Interviewer: The target is a bacterial 4-oxalocrotonate tautomerase-like domain-containing protein: MPLMYVNYPEDTFTQEAIDKLAMQLTNFGEDAEKIPKTPYLFSTTWVYFRPYPKELVFHGGKSGGRNVISLEVNVFEGGLDYAAKKEFYKKATDAIAEATGMPKDKRRPVYILFRDVPDINWGFFGNIIAINDLLVASEDEEPI

The starting antibody Fv, numbered sequentially along each chain, is: VH: QVQLQESGPGLVKPSETLSLTCTVSGFSITSASLHWVRQAPGKGLEWLGVISFIEKTNYNTPFTSRLTISVDTSKNQFSLKLSSVTAADTAVYYCARSRFTYFDHWGQGTLVTVSS VL: EIVLTQSPDFQSVTPKEKVTITCRASQSVDSSLHWYQQKPDQSPKLLIKHASELASGIPSRFSGSGSGTDFTLTINSLEAEDAATYYCQQWYVLPVTFGQGTKLEIK

The predicted pose of the binder on its target:
Amino acid sequence: MPLMYVNYPEDTFTQEAIDKLAMQLTNFGEDAEKIPKTPYLFSTTWVYFRPYPKELVFHGGKSGGRNVISLEVNVFEGGLDYAAKKEFYKKATDAIAEATGMPKDKRRPVYILFRDVPDINWGFFGNIIAINDLLVASEDEEPI
Amino acid sequence: QVQLQESGPGLVKPSETLSLTCTVSGFSITSASLHWVRQAPGKGLEWLGVISFIEKTNYNTPFTSRLTISVDTSKNQFSLKLSSVTAADTAVYYCARSRFTYFDHWGQGTLVTVSS
Amino acid sequence: EIVLTQSPDFQSVTPKEKVTITCRASQSVDSSLHWYQQKPDQSPKLLIKHASELASGIPSRFSGSGSGTDFTLTINSLEAEDAATYYCQQWYVLPVTFGQGTKLEIK
Repeated sequence: MPLMYVNYPEDTFTQEAIDKLAMQLTNFGEDAEKIPKTPYLFSTTWVYFRPYPKELVFHGGKSGGRNVISLEVNVFEGGLDYAAKKEFYKKATDAIAEATGMPKDKRRPVYILFRDVPDINWGFFGNIIAINDLLVASEDEEPI
Repeated sequence: QVQLQESGPGLVKPSETLSLTCTVSGFSITSASLHWVRQAPGKGLEWLGVISFIEKTNYNTPFTSRLTISVDTSKNQFSLKLSSVTAADTAVYYCARSRFTYFDHWGQGTLVTVSS
Repeated sequence: EIVLTQSPDFQSVTPKEKVTITCRASQSVDSSLHWYQQKPDQSPKLLIKHASELASGIPSRFSGSGSGTDFTLTINSLEAEDAATYYCQQWYVLPVTFGQGTKLEIK
């Protein structure tokens, strides 16, 4: 159940690339949490694409950013170990780079940041939600 | 420090209701999912059911008609009621806390004997 | 329901030897397979979570491996205190299930 935000300069992706990348990131996030991919649990992983006007994207203190992308990933604290995060970084970086059309032999300026969020800091459907509440619910809940 | 402690009668008559309480400390019962697991003498572990902190329950199939798990958040306790018990329900009963898909803390267990 | 089958049911072992216990799931549980140690008259204790991750405070002589349906718990240099019954457990789907247990005794 990761909550993800992709921050990117406007016009980086086609809609087809966004659709594919969103599915890829959803799968990578669910794999990293080591939870079942039931229809309900799959629907609890959200990915937001946040385009920025290119004049509002800076690197090195200069505006007009191109090909600099950041992925913010909020996960339950204690769910991902070192190996899971390392694998996620590789898979997500590769998928983002492919979605932009970057040549495979170029640098991939992609930041990926995990936030390990304690259970009591998660609100969902108006309640505090631990990962186990989602696991219990997955047997009889409709997808969101 | 996380602790779980079972309490309740050690002897229950056949056909009556087995009733146990698990008292938890070192964490809020509203921050974890809580389970009952039992072990008949000389046998393996058998999962009975879970209650999430939003009070959603799931019970193992053989127990769906007889088992109730409930929570009292004001006392940091959760309970088990198993109706219509027989000698086959004689076991050590454990309460346990889950994190993700594993049990990270267990109570010490309490033996419940079903006998006339 | 996912059935977990452990092998062997019982093993008598000499201290300092390597011990291997297997757990086979009736269908894939990915990495949602965990190992517990239970000494006589005690509650279970978490050893390995997510197939291979050592739980806090567990000696490094314990290790786990596997994914999908085939899993292994290894004790690389058995100590006398490791005499216990070992269980695998899954919660890839409900109901939660345990293996039947593997009892280790010291020769």

Designer: Every structure and effect on binding here is a computer prediction, not a measurement.

Interviewer: The first candidate is VH S52N, in CDR-H2. What does that swap do?

Designer: VH Ser52 hydrogen-bonds to the target's Asp133 and rests against both it and Val136. The predicted effect is negative. The model cannot place this candidate confidently, so I can only infer that asparagine is too large for the spot.

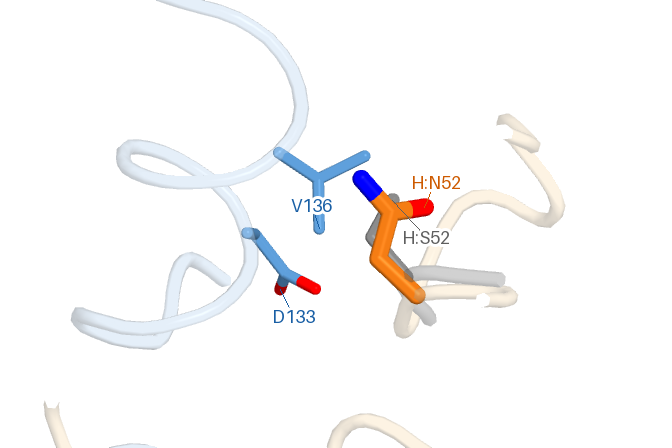
VH S52N beside target Asp133 and Val136, with the old side chain gray, the new one orange and target residues blue. These views use one predicted model apiece and draw its polar contacts as dashes; a bond that most other predictions lack is treated as absent in the text.

Interviewer: What about VL Y92R + V93D, in CDR-L3?

Designer: VL Tyr92 lies against the target's Pro36, while VL Val93 grazes its Glu139. The pair is expected to hurt, and no reliable arrangement emerges. Losing the ring against proline could be responsible, as could bringing an acid near glutamate.

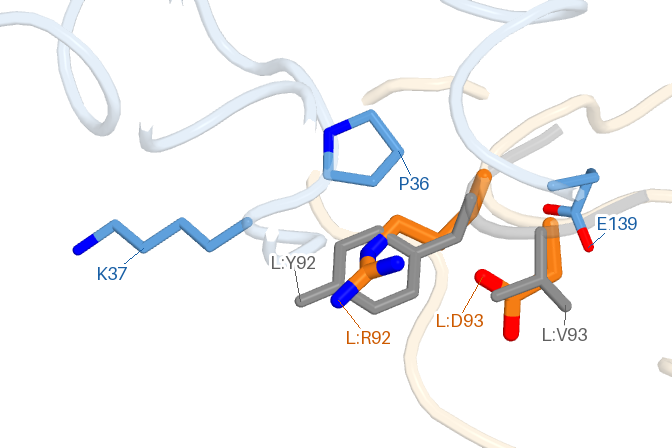
VL Y92R + V93D with target Pro36, Lys37 and Glu139.

Interviewer: How does VH R99Y fare, in CDR-H3?

Designer: VH Arg99 forms a salt bridge with target Asp119 and a hydrogen bond to the backbone of target Glu77. This candidate is predicted to bind more weakly than the start. Its placement is uncertain, but tyrosine cannot form a salt bridge, which may matter in the starting interface.

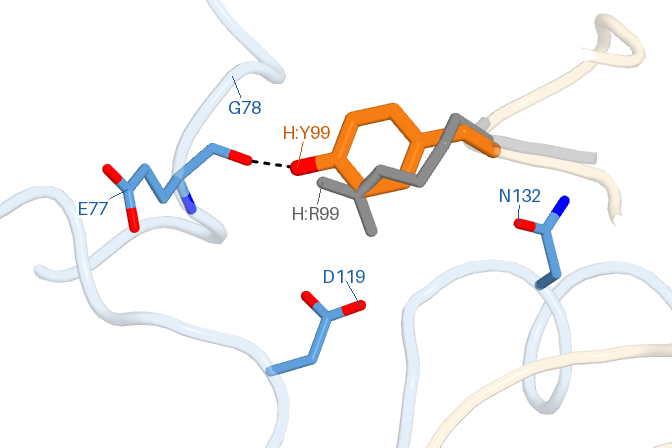
VH R99Y with target Glu77, Gly78, Asp119 and Asn132.

Interviewer: And VH S98Y + VL L94M?

Designer: VH Ser98 hydrogen-bonds to target Asn132, and VL Leu94 touches target Val136. Together the swaps are predicted to be harmful, so the start remains the best design so far. Tyrosine may crowd the serine's site, though there is no dependable structure and neither swap is isolated.

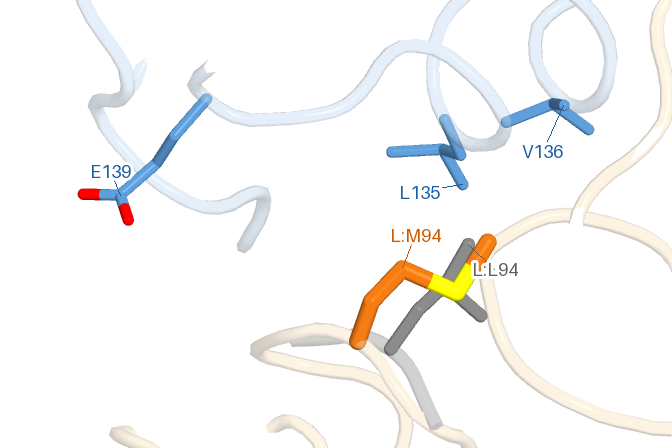
VL L94M with target Leu135, Val136 and Glu139.

Interviewer: What happens with VH F53S + VL S31I?

Designer: VH Phe53, in CDR-H2, lies across the target's Ile128, Ile129, Ala130 and Asp133, bonding to that aspartate through its backbone. VL Ser31, in CDR-L1, has no consistent partner. The predicted effect is strongly positive, making this the best design so far.

VH Ser53 keeps the backbone bond and adds a side-chain hydrogen bond to Asp133, while VL Ile31 meets target Lys34. A small hydroxyl plausibly suits the acid, and isoleucine can cover lysine's carbon chain, but I cannot divide the credit. Elsewhere, VH Ser33 and Lys56 gain hydrogen bonds to the target backbone, while VH Ser98 and Arg99 each lose a hydrogen bond.

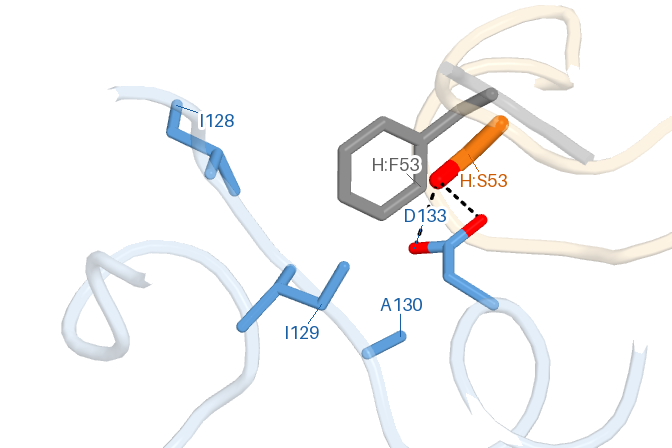
VH F53S with target Ile128, Ile129, Ala130 and Asp133.

Interviewer: On that background, what does VH S52N + R99Y do?

Designer: VH Ser52 still bonds to target Asp133, but VH Arg99 now only brushes target Asn132. The combination is expected to hurt. VH Asn52 bonds to the backbone of Asp133 instead, and VH Tyr99 to that of target Gly78. VH Ile54 also shifts from the target's Asp133 to its Ile129, suggesting that asparagine unsettles the loop.

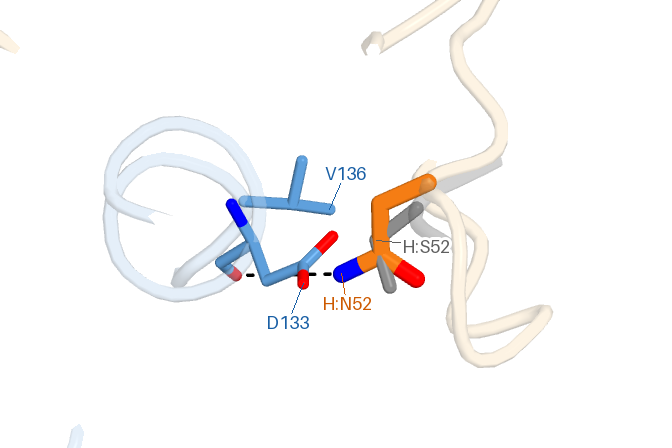
VH S52N with target Asp133 and Val136.

Interviewer: What is the prediction for VH S33R + S53G?

Designer: VH Ser33, in CDR-H1, hydrogen-bonds to the backbone of target Asn132, and VH Ser53 holds target Asp133. This candidate is predicted to bind much more weakly, with no trustworthy placement. Arginine may be too long here, while glycine removes a hydroxyl and could loosen CDR-H2.

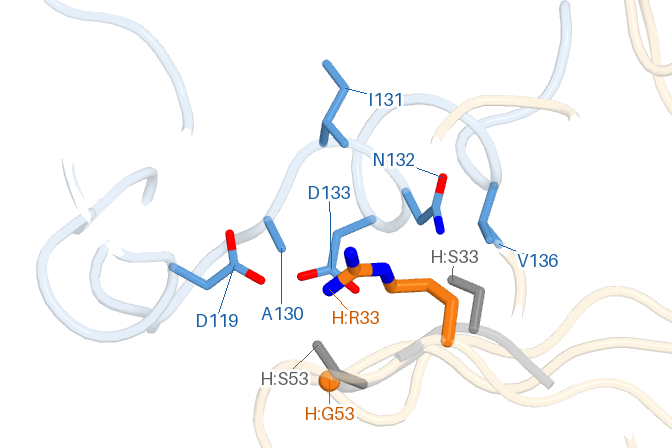
VH S33R + S53G with target residues including Asn132, Asp133 and Val136.

Interviewer: How about VH R99Y + F100K?

Designer: VH Arg99 has only its glancing contact. VH Phe100 sits against the target's Ile35, Gly79 and Ile131, and its backbone bonds to target Asn132. The pair is predicted to be helpful, and both swaps carry forward.

VH Lys100 keeps those contacts except Ile131 and adds hydrogen bonds to the target backbone at Glu33 and Gly79. VH Tyr99 bonds to the backbone of target Gly78. Backbone carbonyls accept hydrogen bonds, so this patch probably rewards donors that can reach them, though either swap could drive the gain.

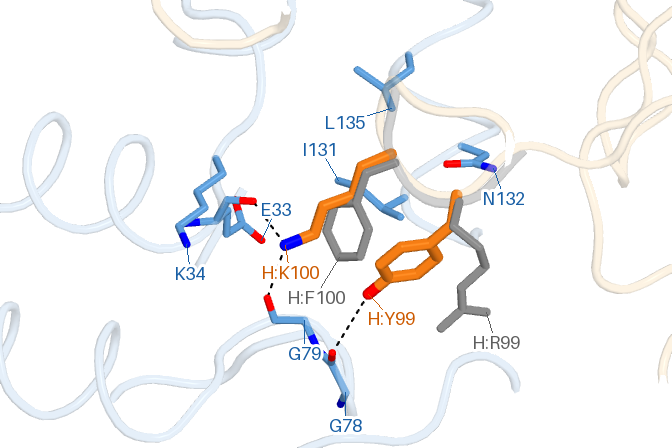
VH R99Y + F100K with target residues including Glu33, Gly78, Gly79 and Asn132.

Interviewer: What does VH N58A change?

Designer: VH Asn58, in CDR-H2, skims the target's Val136 and Asp140. The swap is predicted to be harmless but offers no advantage, so it is not kept. Alanine still grazes Val136, and a few neighboring contacts rearrange. The asparagine probably contributes little.

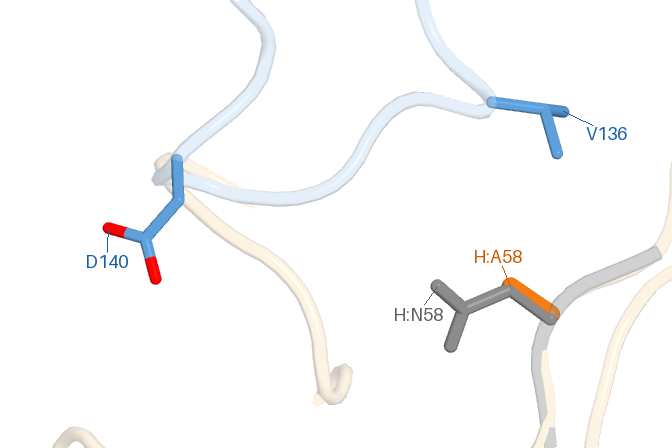
VH N58A with target Val136 and Asp140.

Interviewer: And VH I54L + K100F?

Designer: VH Ile54 rests on target Ile129 and Asp133, while VH Lys100 bonds to the target backbone at Glu33 and Gly79. The predicted effect is negative. VH Leu54 gains a backbone bond to Asp133 but leaves Ile129. VH Phe100 regains target Ile131 but makes none of lysine's hydrogen bonds. That fits a preference for a donor here, although the leucine may share the blame.

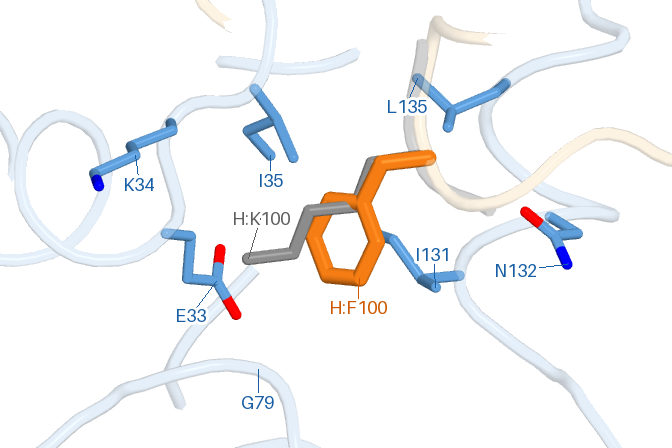
VH K100F with target residues including Glu33, Ile35, Gly79 and Ile131.

Interviewer: What comes of VH S98R alone?

Designer: VH Ser98 hydrogen-bonds to target Asn132 through both backbone and side chain. Arginine is expected to hurt badly. It still bonds to Asn132 and presses against it, but VH Ser33 loses its contact there, and VH Ile54 leaves target Asp133. Crowding is plausible, although the contacts do not fully explain so large a drop.

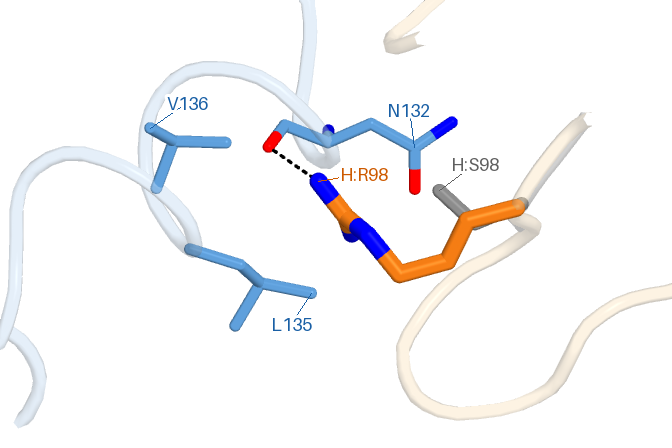
VH S98R with target Asn132, Leu135 and Val136.

Interviewer: Back in CDR-L3, what about VL W91S + V93N?

Designer: VL Trp91 covers the target's Leu135 and Val136, and VL Val93 lies against its Glu139. This candidate is predicted to bind far more weakly than the best design so far. Both replacements scarcely reach the target, and heavy-chain contacts around target Asp133 rearrange. Losing a broad ring from a hydrophobic patch is a likely cause, but the swaps are not separated.

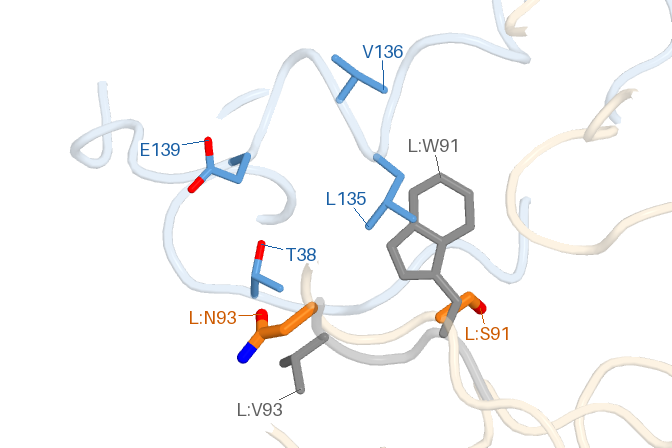
VL W91S + V93N with target Thr38, Leu135, Val136 and Glu139.

Interviewer: How does VH N58I + K100V compare?

Designer: VH Asn58 is only lightly engaged, whereas VH Lys100 links the target's Glu33 and Gly79. The pair is predicted to be very harmful. VH Ile58 gains contact with target Val136 and Glu139. VH Val100 keeps target Ile35 and Asn132 but loses Glu33 and Gly79. The added packing apparently cannot make up for lysine's reach and amino group.

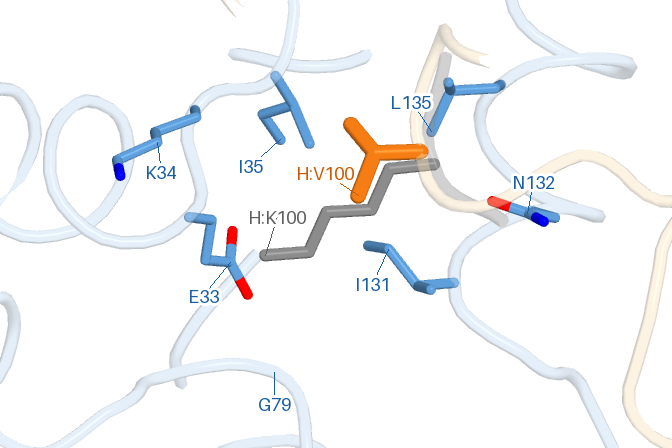
VH K100V with target residues including Glu33, Ile35, Gly79 and Asn132.

Interviewer: What happens with VH S52N + I54S?

Designer: VH Ser52 bonds to target Asp133, and VH Ile54 touches that residue and target Ile129. The swaps are expected to hurt. VH Asn52 stays against the target's Asp133 and Val136 without a hydrogen bond, while VH Ser54 hardly reaches Asp133. Asparagine may again fit awkwardly, and the lost isoleucine packing could add to the cost.

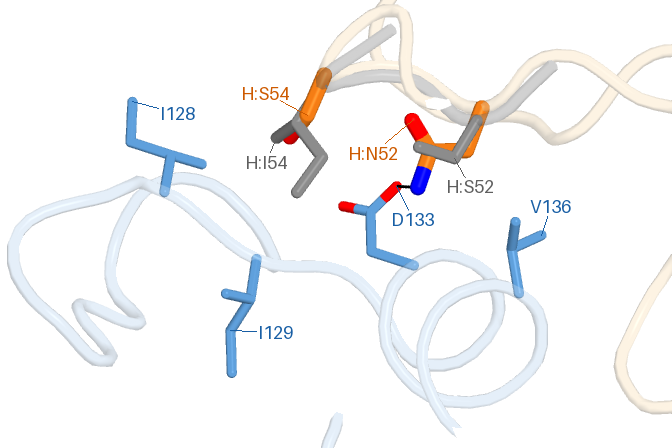
VH S52N + I54S with target Ile128, Ile129, Asp133 and Val136.

Interviewer: And VH S33M + I54A?

Designer: VH Ser33 sits against target Asn132, and VH Ile54 against target Ile129 and Asp133. The predicted effect is negative. VH Met33 reaches both Asn132 and target Val136, but VH Ala54 offers only a backbone bond to Asp133. VL Trp91 also leaves Val136. Methionine may displace its neighbors, or alanine may give up too much surface.

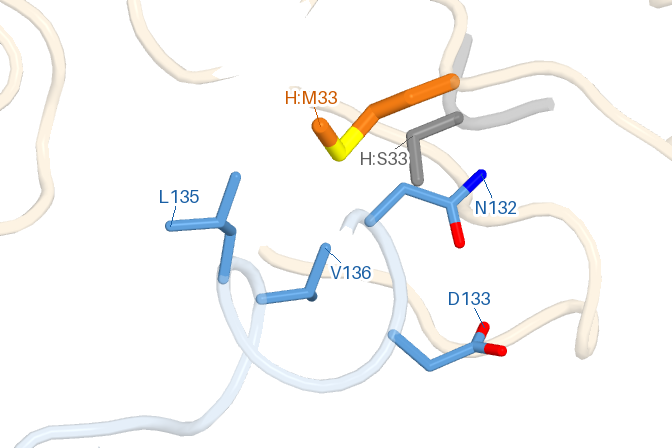
VH S33M with target Asn132, Asp133, Leu135 and Val136.

Interviewer: What about VH S33V?

Designer: Again, VH Ser33 starts against target Asn132. This candidate is predicted to bind more tightly and becomes the best design so far. Valine retains Asn132 and adds target Val136, suggesting that a compact hydrophobic group fills the space well. The gain comes even though VH Ser52 loses its hydrogen bond to target Asp133 and VL Asp30 approaches the like-charged target Asp31.

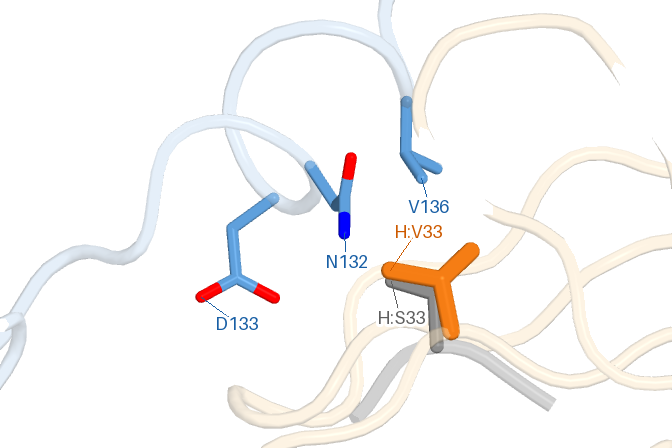
VH S33V with target Asn132, Asp133 and Val136.

Interviewer: What does VH Y99F + VL V93I do?

Designer: VH Tyr99 bonds to the backbone of target Gly78, and VL Val93 touches target Glu139. The predicted effect is neutral, so neither swap is kept. Phenylalanine loses the bond, isoleucine maintains the Glu139 contact, and VL Asp30 no longer sits close to target Asp31. Either the hydroxyl matters little or these changes offset one another.

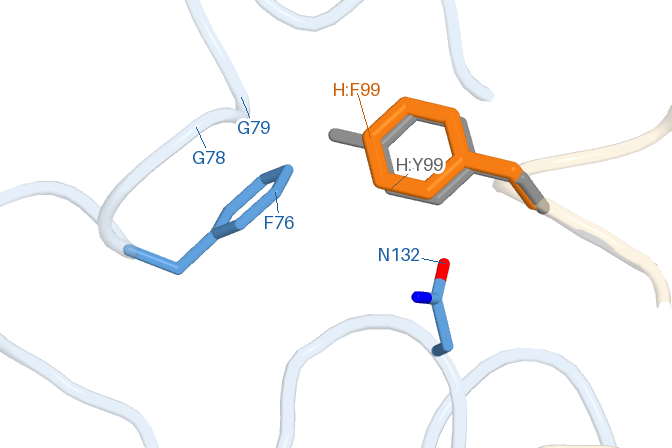
VH Y99F with target Phe76, Gly78, Gly79 and Asn132.

Interviewer: Which design ranks best overall?

Designer: The one carrying VH S33V + F53S + R99Y + F100K and VL S31I. It has a confidently modelled interface and is predicted to bind much more tightly than the start: VH: QVQLQESGPGLVKPSETLSLTCTVSGFSITSAVLHWVRQAPGKGLEWLGVISSIEKTNYNTPFTSRLTISVDTSKNQFSLKLSSVTAADTAVYYCARSYKTYFDHWGQGTLVTVSS VL: EIVLTQSPDFQSVTPKEKVTITCRASQSVDISLHWYQQKPDQSPKLLIKHASELASGIPSRFSGSGSGTDFTLTINSLEAEDAATYYCQQWYVLPVTFGQGTKLEIK

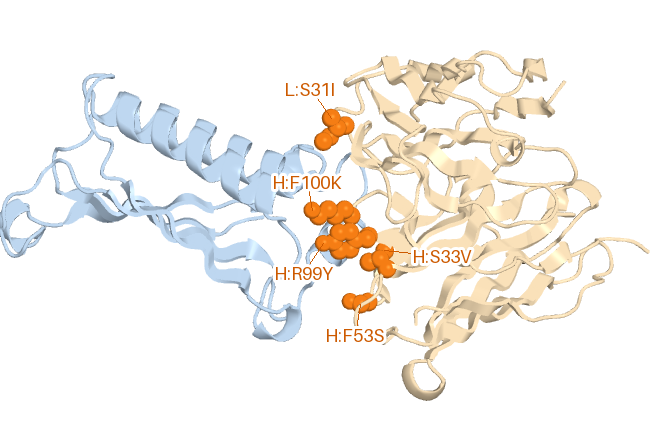
The final complex, with the target pale blue, the binder pale orange and side chains that differ from the start as orange spheres.

Interviewer: What does this target want from a binder?

Designer: The predictions favor compact side chains around the target's helical Asn132 and Asp133 and nearby Val136: valine at VH 33 and serines at VH 52, 53 and 98. They also favor a long hydrogen-bond donor, VH Lys100, reaching the target backbone at Glu33 and Gly79. Beside that lysine, VH 99 appears to accept tyrosine or phenylalanine.

Hydrophobic contacts surround this center, with VL Trp91 on target Leu135, VL Tyr92 on target Pro36 and VL Ile31 on target Lys34. Salt bridges join VH Lys56 to target Glu141 and VL Glu53 to target Lys34, though no swap probes them.

The predictions argue against bulk at VH 98, asparagine at VH 52, long side chains at VH 33, nonpolar residues at VH 100, and replacing VH Ile54 or the CDR-L3 aromatics. Support is most direct for VH Val33, Ser52 and Ser98, where single swaps isolate the effect. The other preferences rest on paired swaps and are less certain.